The target is an antibiotic biosynthesis monooxygenase from Leucothrix.

Target sequence: MLIVEFEIKPDYADQFATLVQAQADNSLKLEPDCHFFMVERREDANNKFVLSEVYTHAKAFQEHLASAHFLDFDNNIADWVIEKNVRSIE

Starting nanobody, numbered sequentially along the chain: QVQLQESGGGLVQAGGSLRLSCAASGIDFSDYFLAWYRQTPGKQRERIAIITDDGKDNYVDSVKGRFTISRDDAKNTMYLQMNSLIPEDTAVYYCNLEPWEGSRLTEFWGRGTQVTVSS

Predicted structure:
């Protein structure tokens, strides 16, 4: 399982919430190797988001990052991101 | 020592074409995903095209249908064919060797090549 944590500029947090949910939906619809994708907005900080993602293997996650829908998403949100962390848990 | 050398940049009229090349030495890039980025002054570097190690290519909407990324692993070289160029394509173009998560691979960048599209 991968955990992706975002801290977003507060002025853009609501827009990010919409776009990241669309990204989650697109990954589940378009990527055969994406098995789980859940977006959680933090209760203690509404500009912080936690994504829980499950892929078949590490290369499948890299293929997700190379997908057309991710490239467009990533470019759209790039200026809004204060911090992004990716970590795996068993 | 790993080196990436871009070539093929320059000045071209709107509507024209250019072919960028990126040759790698000191590393075998056959296991890498390969990407082209571009950057205009004052903006963040933008990934515009990517090709996987098994040859699947993807593009941002702004270049889709006009640009084509390709790879020749035997020559350790990747390419970007740029057709129907517009002034908005003016940028420094960078090649990138992108590792995937959990691999032992390291990310590498080229030095960049200027593309200028005149009206």
């Amino acid at each position: 399982m991968l955990i992706v944590e975002f801290e977003i500029k507060p002025d853009y947090a609501d827009q990010f919430a919409t776009l990241v949910q669309a990204q989650a939906d697109n990954s589940l619809k378009l990527e055969p190797d994406c098995h789980f994708f859940m977006v959680e907005r933090r209760e203690d900080a509404n500009n912080k988001f936690v994504l829980s993602e499950v892929y078949t293997h590490a290369k499948a996650f890299q293929e997700h990052l190379a997908s057309a829908h991710f490239l467009d998403f990533d470019n759209n949100i790039a200026d809004w991101v204060i911090e992004k962390n990716v970590r795996s848990i068993e | 020592q790993v080196q990436l050398q871009e070539s093929g940049g320059g000045l071209v009229q709107a509507g024209g074409s250019l072919r960028l090349s990126c040759a790698a030495s000191g590393i075998d890039f056959s296991d890498y995903f390969l990407a082209w980025y571009r950057q205009t002054p004052g903006k963040q570097r933008e990934r515009i095209a990517i090709i996987t190690d098994d040859g699947k290519d993807n593009y941002v909407d702004s270049v889709k249908g006009r640009f084509t990324i390709s790879r020749d692993d035997a020559k350790n070289t990747m390419y970007l064919q740029m057709n129907s160029l517009i002034p908005e394509d003016t940028a420094v173009y960078y090649c990138n060797l992108e590792p995937w998560e959990g691999s032992r691979l390291t990310e590498f960048w080229g030095r960049g090549t200027q593309v200028t599209v005149s009206s």

Every structure and outcome here is a computed prediction, not a laboratory measurement.

## Mutant 1: position 33

As for phenylalanine 33 to leucine, in CDR1, the binder ends up with weaker predicted binding. The Phe33 ring lies against the target's helical residues Lys59, Gln62, Glu63 and Ala66. With the smaller leucine, the complex cannot be modelled reliably, which suggests that the starting design relies on the ring to cover this surface. Phe33 stays.

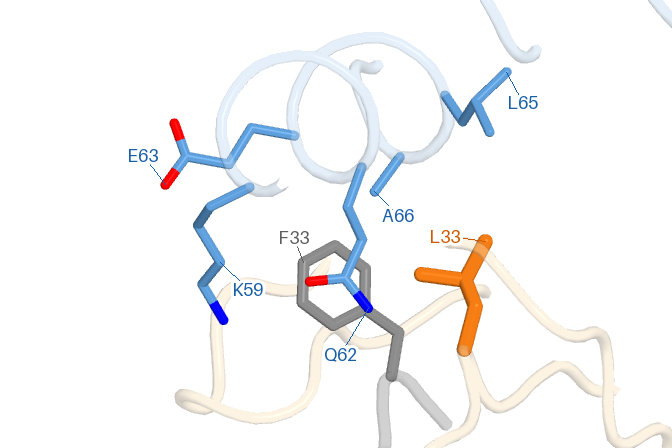
Phenylalanine 33 to leucine, with the old side chain in gray, the new one in orange, and target Lys59, Gln62, Glu63, Leu65 and Ala66 in blue. Here and below, any dashes link polar atoms that lie close in one sampled model; the text counts only contacts that most of the models share.

## Mutant 2: position 99

Proline 99 to leucine, in CDR3, seems to enhance predicted affinity. The backbone of Pro99 hydrogen-bonds to target Gln62, whereas Leu99 only grazes that residue. The neighboring Trp100 takes up a backbone hydrogen bond to Gln62 and gains contact with target Phe61, while the binder's Ile50 reaches target Leu71. Other contacts go, including the hydrogen bonds from binder Glu98 to Gln62 and from binder Asp61 to target Asp72.

Proline restricts the backbone, so replacing it may let the loop settle more favorably. This mutant becomes the best design so far.

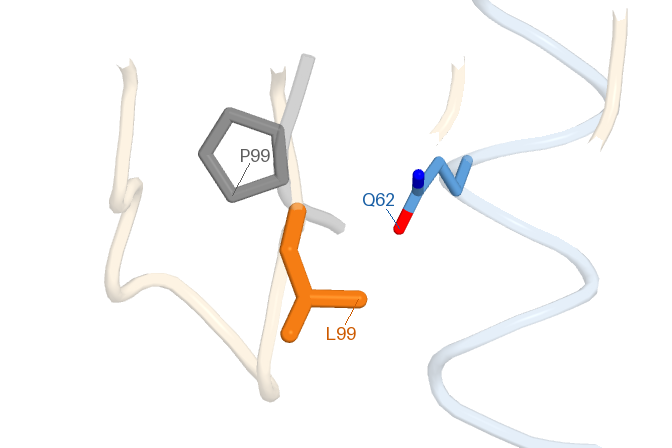
Proline 99 to leucine, beside target Gln62.

## Mutant 3: position 50

Here is what isoleucine 50 to leucine does to this binder: it sharply lowers predicted affinity. Ile50, in CDR2, rests against the target's nonpolar Ala66 and Leu71, and the mutant has no dependable modelled arrangement. The two side chains are isomers, but isoleucine branches closer to the backbone, so shape probably matters here. Ile50 is kept.

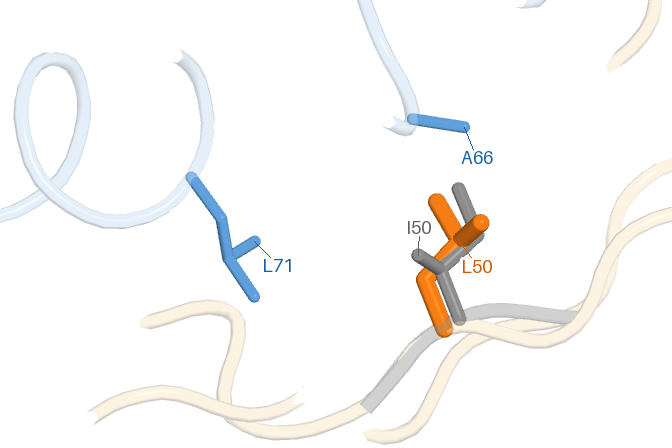
Isoleucine 50 to leucine, with target Ala66 and Leu71.

## Mutant 4: position 103

With serine 103 to arginine, the binder ends up binding worse in the prediction. Ser103, in CDR3, lies along a target strand at Val86, Arg87 and Ser88 and hydrogen-bonds to the Ser88 backbone. The mutant's placement is too uncertain to assign contacts. A positive charge near target Arg87 may be unfavorable, and the edit is dropped.

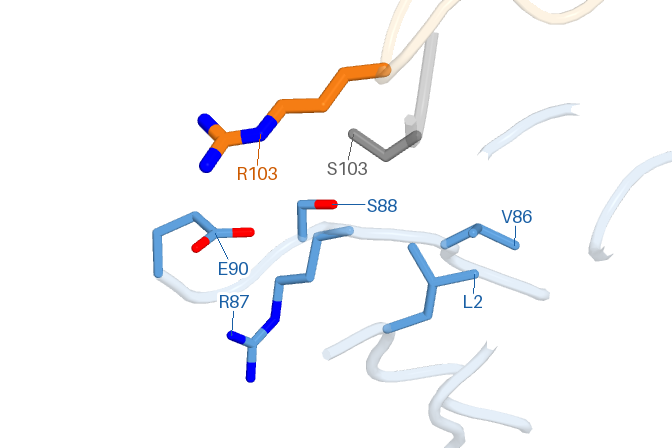
Serine 103 to arginine, with target Leu2, Val86, Arg87, Ser88 and Glu90.

## Mutant 5: position 103

Serine 103 to glutamate seems to leave predicted affinity intact. Glu103 gives up serine's contact with target Val86, but stays against Arg87 and Ser88 and preserves the hydrogen bond to the Ser88 backbone. A longer side chain can evidently fit, perhaps helped by carrying the opposite charge to Arg87. With no clear gain, Ser103 remains.

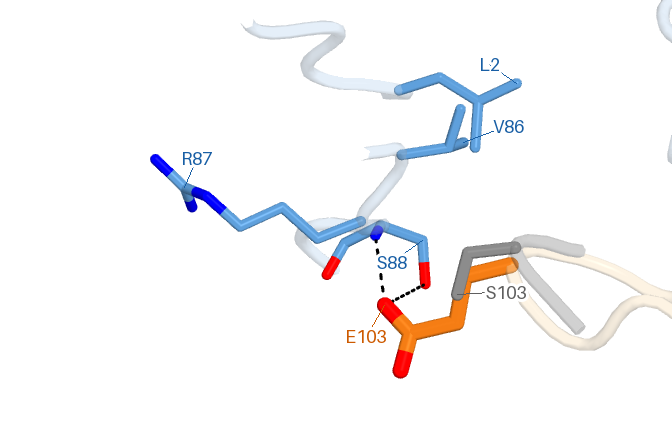
Serine 103 to glutamate, with target Leu2, Val86, Arg87 and Ser88.

## Mutant 6: position 52

Changing threonine 52 to glycine keeps computed affinity about the same. Thr52, in CDR2, only brushes target Ala66, and glycine makes no lasting contact. Nearby, binder Asn58 meets target Ser67, while binder Asp54 approaches the similarly charged target Glu63. The threonine side chain appears to contribute little in this design, and the edit is not adopted.

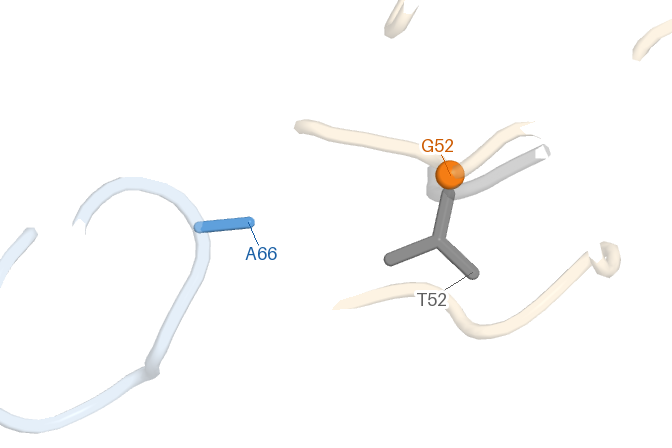
Threonine 52 to glycine, near target Ala66.

## Mutant 7: position 103

As for serine 103 to glutamine, the binder is predicted to bind worse. Gln103 still touches target Ser88, but loses the hydrogen bond to its backbone and the contacts with Val86 and Arg87. Glutamate is nearly the same size and is tolerated, so bulk alone is an unlikely cause. The looser hold on the strand is a more plausible one. Ser103 stays.

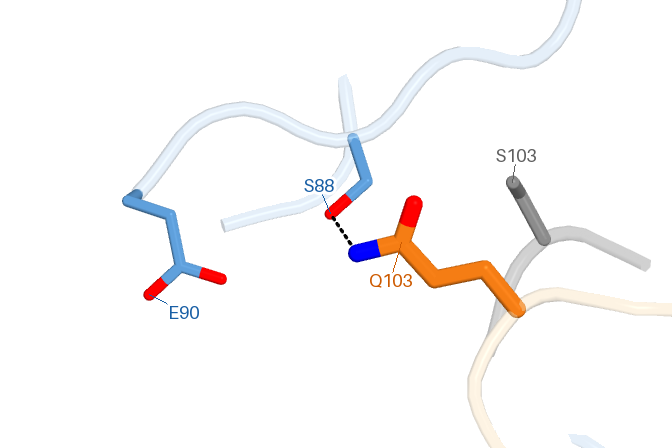
Serine 103 to glutamine, with target Ser88 and Glu90 and the old binder superimposed on the new pose.

## Mutant 8: position 59

Tyrosine 59 to phenylalanine, in the binder's CDR2, seems to preserve modelled affinity. Tyr59 skims target Leu71, and phenylalanine makes similarly light contact with Leu71 and Ala68. The adjacent Asn58 gains contact with target Ser67. The edit removes only a hydroxyl group, which appears dispensable, and it is not carried forward.

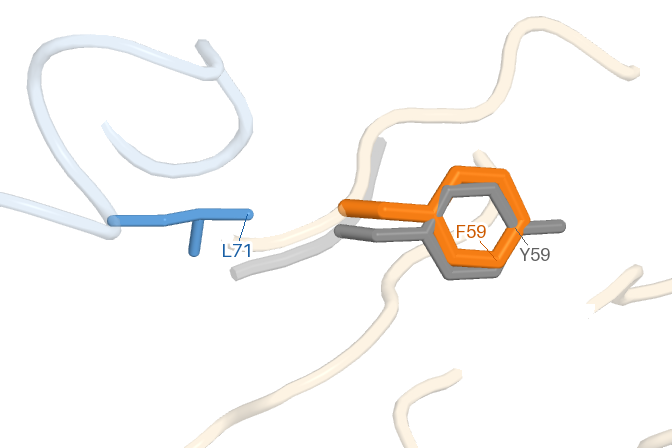
Binder tyrosine 59 to phenylalanine, near target Leu71.

## Mutant 9: position 33

Here is what phenylalanine 33 to leucine does now that the binder carries Leu99: it raises predicted affinity. The ring's packing against target Lys59, Gln62, Glu63 and Ala66 gives way to light contact with Gln62, Leu65 and Ala66, and binder Asp54 moves near the negative Glu63. These contacts do not explain the gain.

The same edit is unfavorable in mutant 1, and the only sequence difference is at position 99. The altered CDR3 may sit in a way that suits a smaller residue at 33. An edit's value can thus depend on the rest of the binder. The best design so far now carries Leu33 and Leu99.

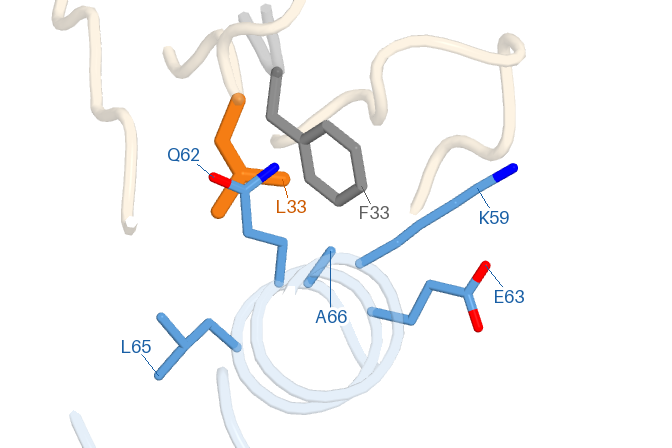
Phenylalanine 33 to leucine, with target Lys59, Gln62, Glu63, Leu65 and Ala66.

## Mutant 10: position 102

With glycine 102 to serine, the binder ends up with far weaker predicted binding. Gly102, in CDR3, lightly touches target Leu2, Ala58, Phe61 and Ser88; serine retains only the slight contact with Ser88. The effects spread: binder Trp100 leaves target Leu65, Gln44 leaves target Asp79, and Asp54 loses its salt bridge to target Lys59.

Glycine fits tight spaces and allows backbone angles that other residues resist, and either property could be needed here. Gly102 is retained.

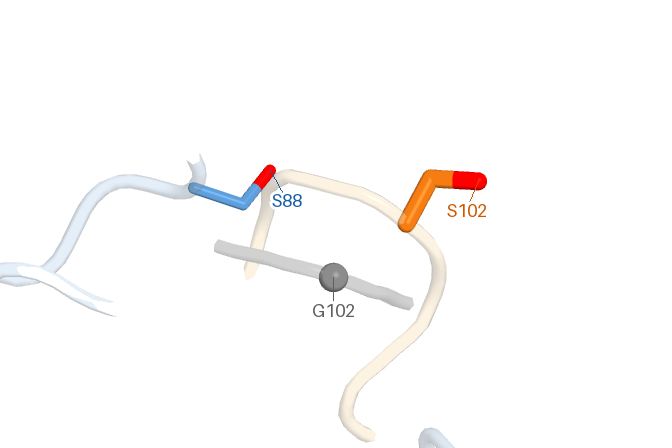
Glycine 102 to serine, beside target Ser88.

## Mutant 11: position 54

Aspartate 54 to histidine seems to leave computed affinity much as it is. Asp54, in CDR2, forms a salt bridge with target Lys59 but also lies near the repelling Glu63. Histidine has neither interaction and just grazes Glu63. Binder Asp31 takes over the salt bridge, Asp53 comes near Glu63, and Thr52 gains contact with it. Attraction and repulsion both pass to other residues, which may explain the balance. Asp54 stays.

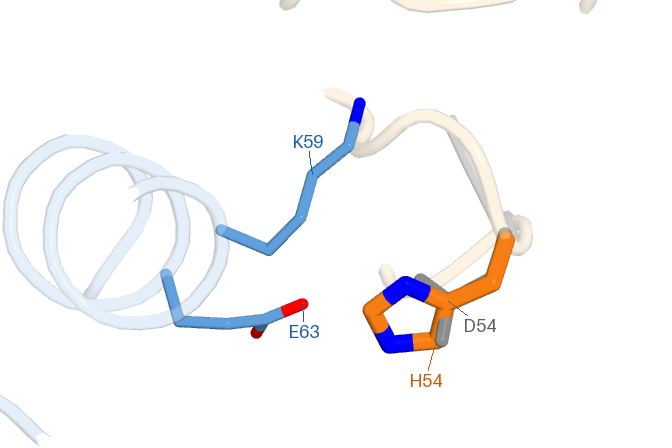
Aspartate 54 to histidine, with target Lys59 and Glu63.

## Mutant 12: position 59

Changing the binder's tyrosine 59 to lysine keeps predicted affinity roughly unchanged. Both side chains make only glancing contact with target Leu71. Elsewhere, binder Ser103 gains a hydrogen bond to the target's Ser88 backbone, and Asp54 loses its salt bridge to the target's own Lys59. Tolerance of both a ring and a charged chain suggests a peripheral position. The edit is not kept.

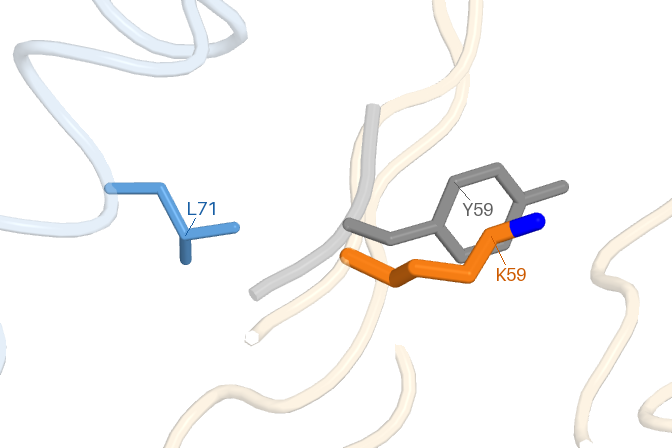
Binder tyrosine 59 to lysine, near target Leu71.

## Mutant 13: position 50

As for isoleucine 50 to leucine, now alongside Leu33, the binder is predicted to bind far worse. Ile50 contacts target Ala66, whereas leucine reaches both Ala66 and Leu71. Binder Trp100, however, loses its packing against target Gln62. An added contact is no guarantee of improvement: leucine's different branching may shift how the binder sits on the target. As in mutant 3, Ile50 stays.

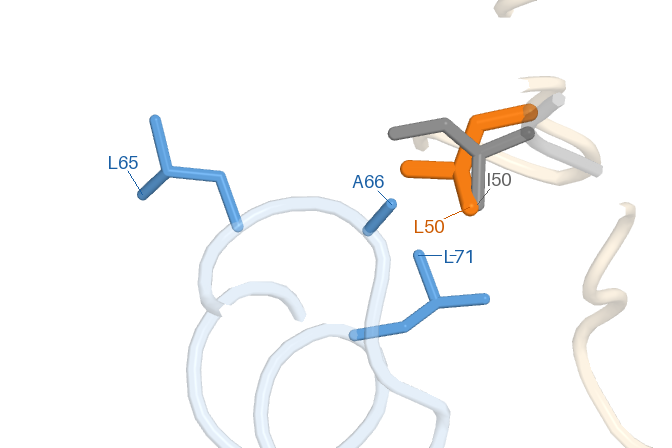
Isoleucine 50 to leucine, with target Leu65, Ala66 and Leu71.

## Mutant 14: position 99

Leucine 99 to asparagine seems to diminish predicted affinity. Both residues touch target Gln62 only lightly, so the contacts offer no explanation. Since asparagine also frees the backbone from proline's ring, flexibility is probably not leucine's whole advantage; its nonpolar side chain may help support the loop. Leu99 is kept.

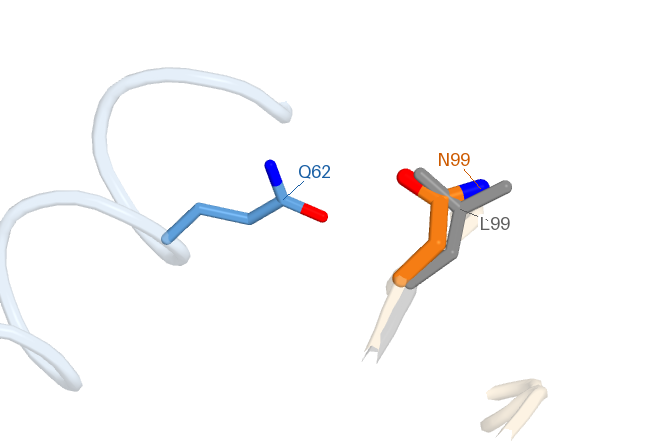
Leucine 99 to asparagine, beside target Gln62.

## Mutant 15: position 33

Here is what leucine 33 to arginine does: it greatly lowers predicted affinity. Leu33 sits lightly against target Gln62, Leu65 and Ala66, and arginine yields no reliable model of the complex. This uncharged, largely nonpolar patch probably has neither room nor a partner for a long, charged side chain. Leu33 remains.

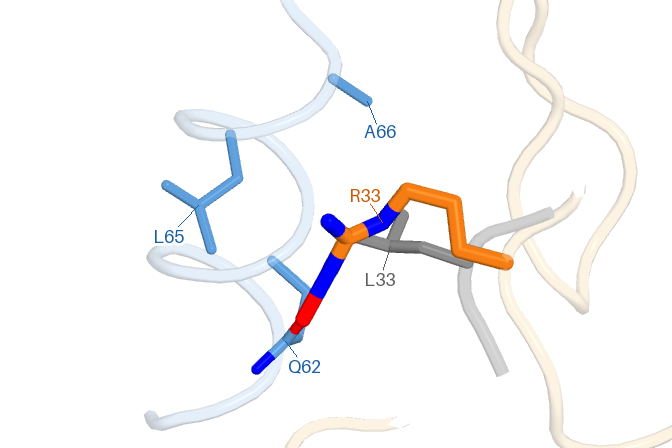
Leucine 33 to arginine, with target Gln62, Leu65 and Ala66.

## Mutant 16: position 32

With tyrosine 32 to alanine, the binder ends up binding better in the prediction. Tyr32, in CDR1, has no persistent target contact, and alanine only brushes target Gln62. The larger change is around Gln62 itself: binder Thr52 and Asp53 now rest against it, and the Asp53 backbone hydrogen-bonds to it. Binder Trp100 gives up its hydrogen bond and packing there, along with its contact with target Leu65.

Removing the bulky ring plausibly makes room for Gln62 to engage CDR2 in place of CDR3. Ala32 joins the best design so far.

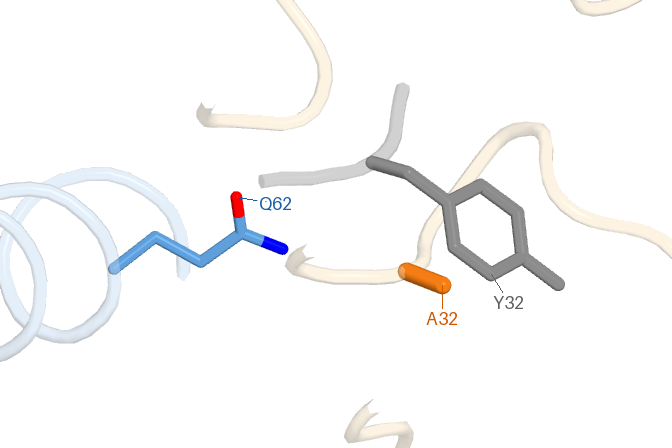
Tyrosine 32 to alanine, beside target Gln62.

## Mutant 17: position 103

Serine 103 to glycine seems to leave predicted affinity intact. Both residues form a backbone-to-backbone hydrogen bond with target Ser88, which needs no side chain, and binder Trp100 gains contact with target Val86. Glycine and glutamate have little in common, but both preserve a bond to the Ser88 backbone, suggesting that this bond is what counts. Ser103 is retained.

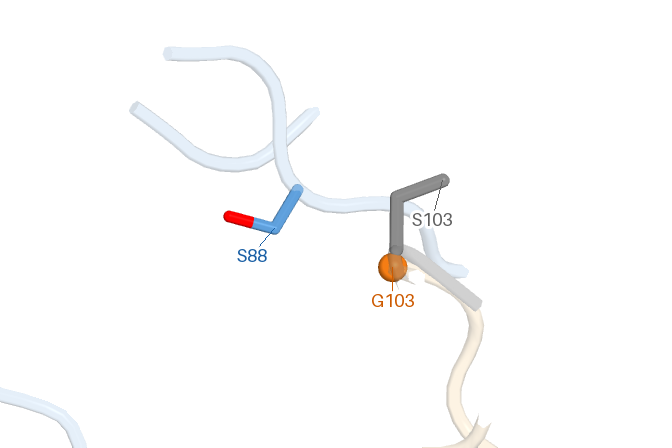
Serine 103 to glycine, beside target Ser88.

## The final design

The best design overall is mutant 16, which combines proline 99 to leucine, phenylalanine 33 to leucine and tyrosine 32 to alanine. It is predicted to bind far better than the starting nanobody, and its interface is modelled with confidence.

Final sequence: QVQLQESGGGLVQAGGSLRLSCAASGIDFSDALLAWYRQTPGKQRERIAIITDDGKDNYVDSVKGRFTISRDDAKNTMYLQMNSLIPEDTAVYYCNLELWEGSRLTEFWGRGTQVTVSS

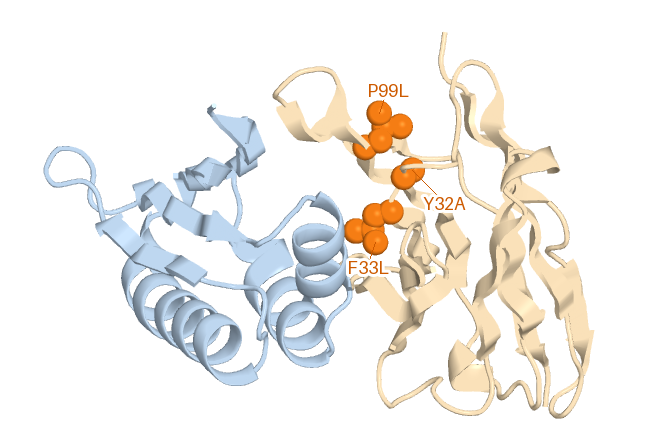
The final complex, with the target in pale blue, the binder in pale orange, and the side chains that differ from the start as orange spheres.

## What the target wants

The predictions favor a binder that engages both the target's helices and the strand from Asn85 to Ser88. On the helical side, target Gln62 takes hydrogen bonds from the backbones of binder Asp31 and Asp53 and contacts Leu33 and Thr52. Target Ala66 meets binder Ile50, and its backbone hydrogen-bonds to Asn58. The framework residues Gln44 and Arg47 extend the interface to target Leu71, Asn75 and Asp79.

On the strand, binder Ser103 and Leu105 pair backbone to backbone with target Ser88 and Val86, and Arg104 hydrogen-bonds to target Asn85. The large ring of binder Trp100 covers target Leu2, Phe61, Arg87 and Ser88.

Among binder side chains, the predictions favor small alanine at 32, nonpolar leucine at 99, leucine at 33 once Leu99 is present, isoleucine at 50 and glycine at 102. Position 103 suits residues that preserve the bond to the Ser88 backbone. Positions 54 and 59 tolerate the changes tried, as does 52 before Ala32 is introduced. The predicted liabilities are arginine at 33, leucine at 50, proline or asparagine at 99, serine at 102, and arginine or glutamine at 103.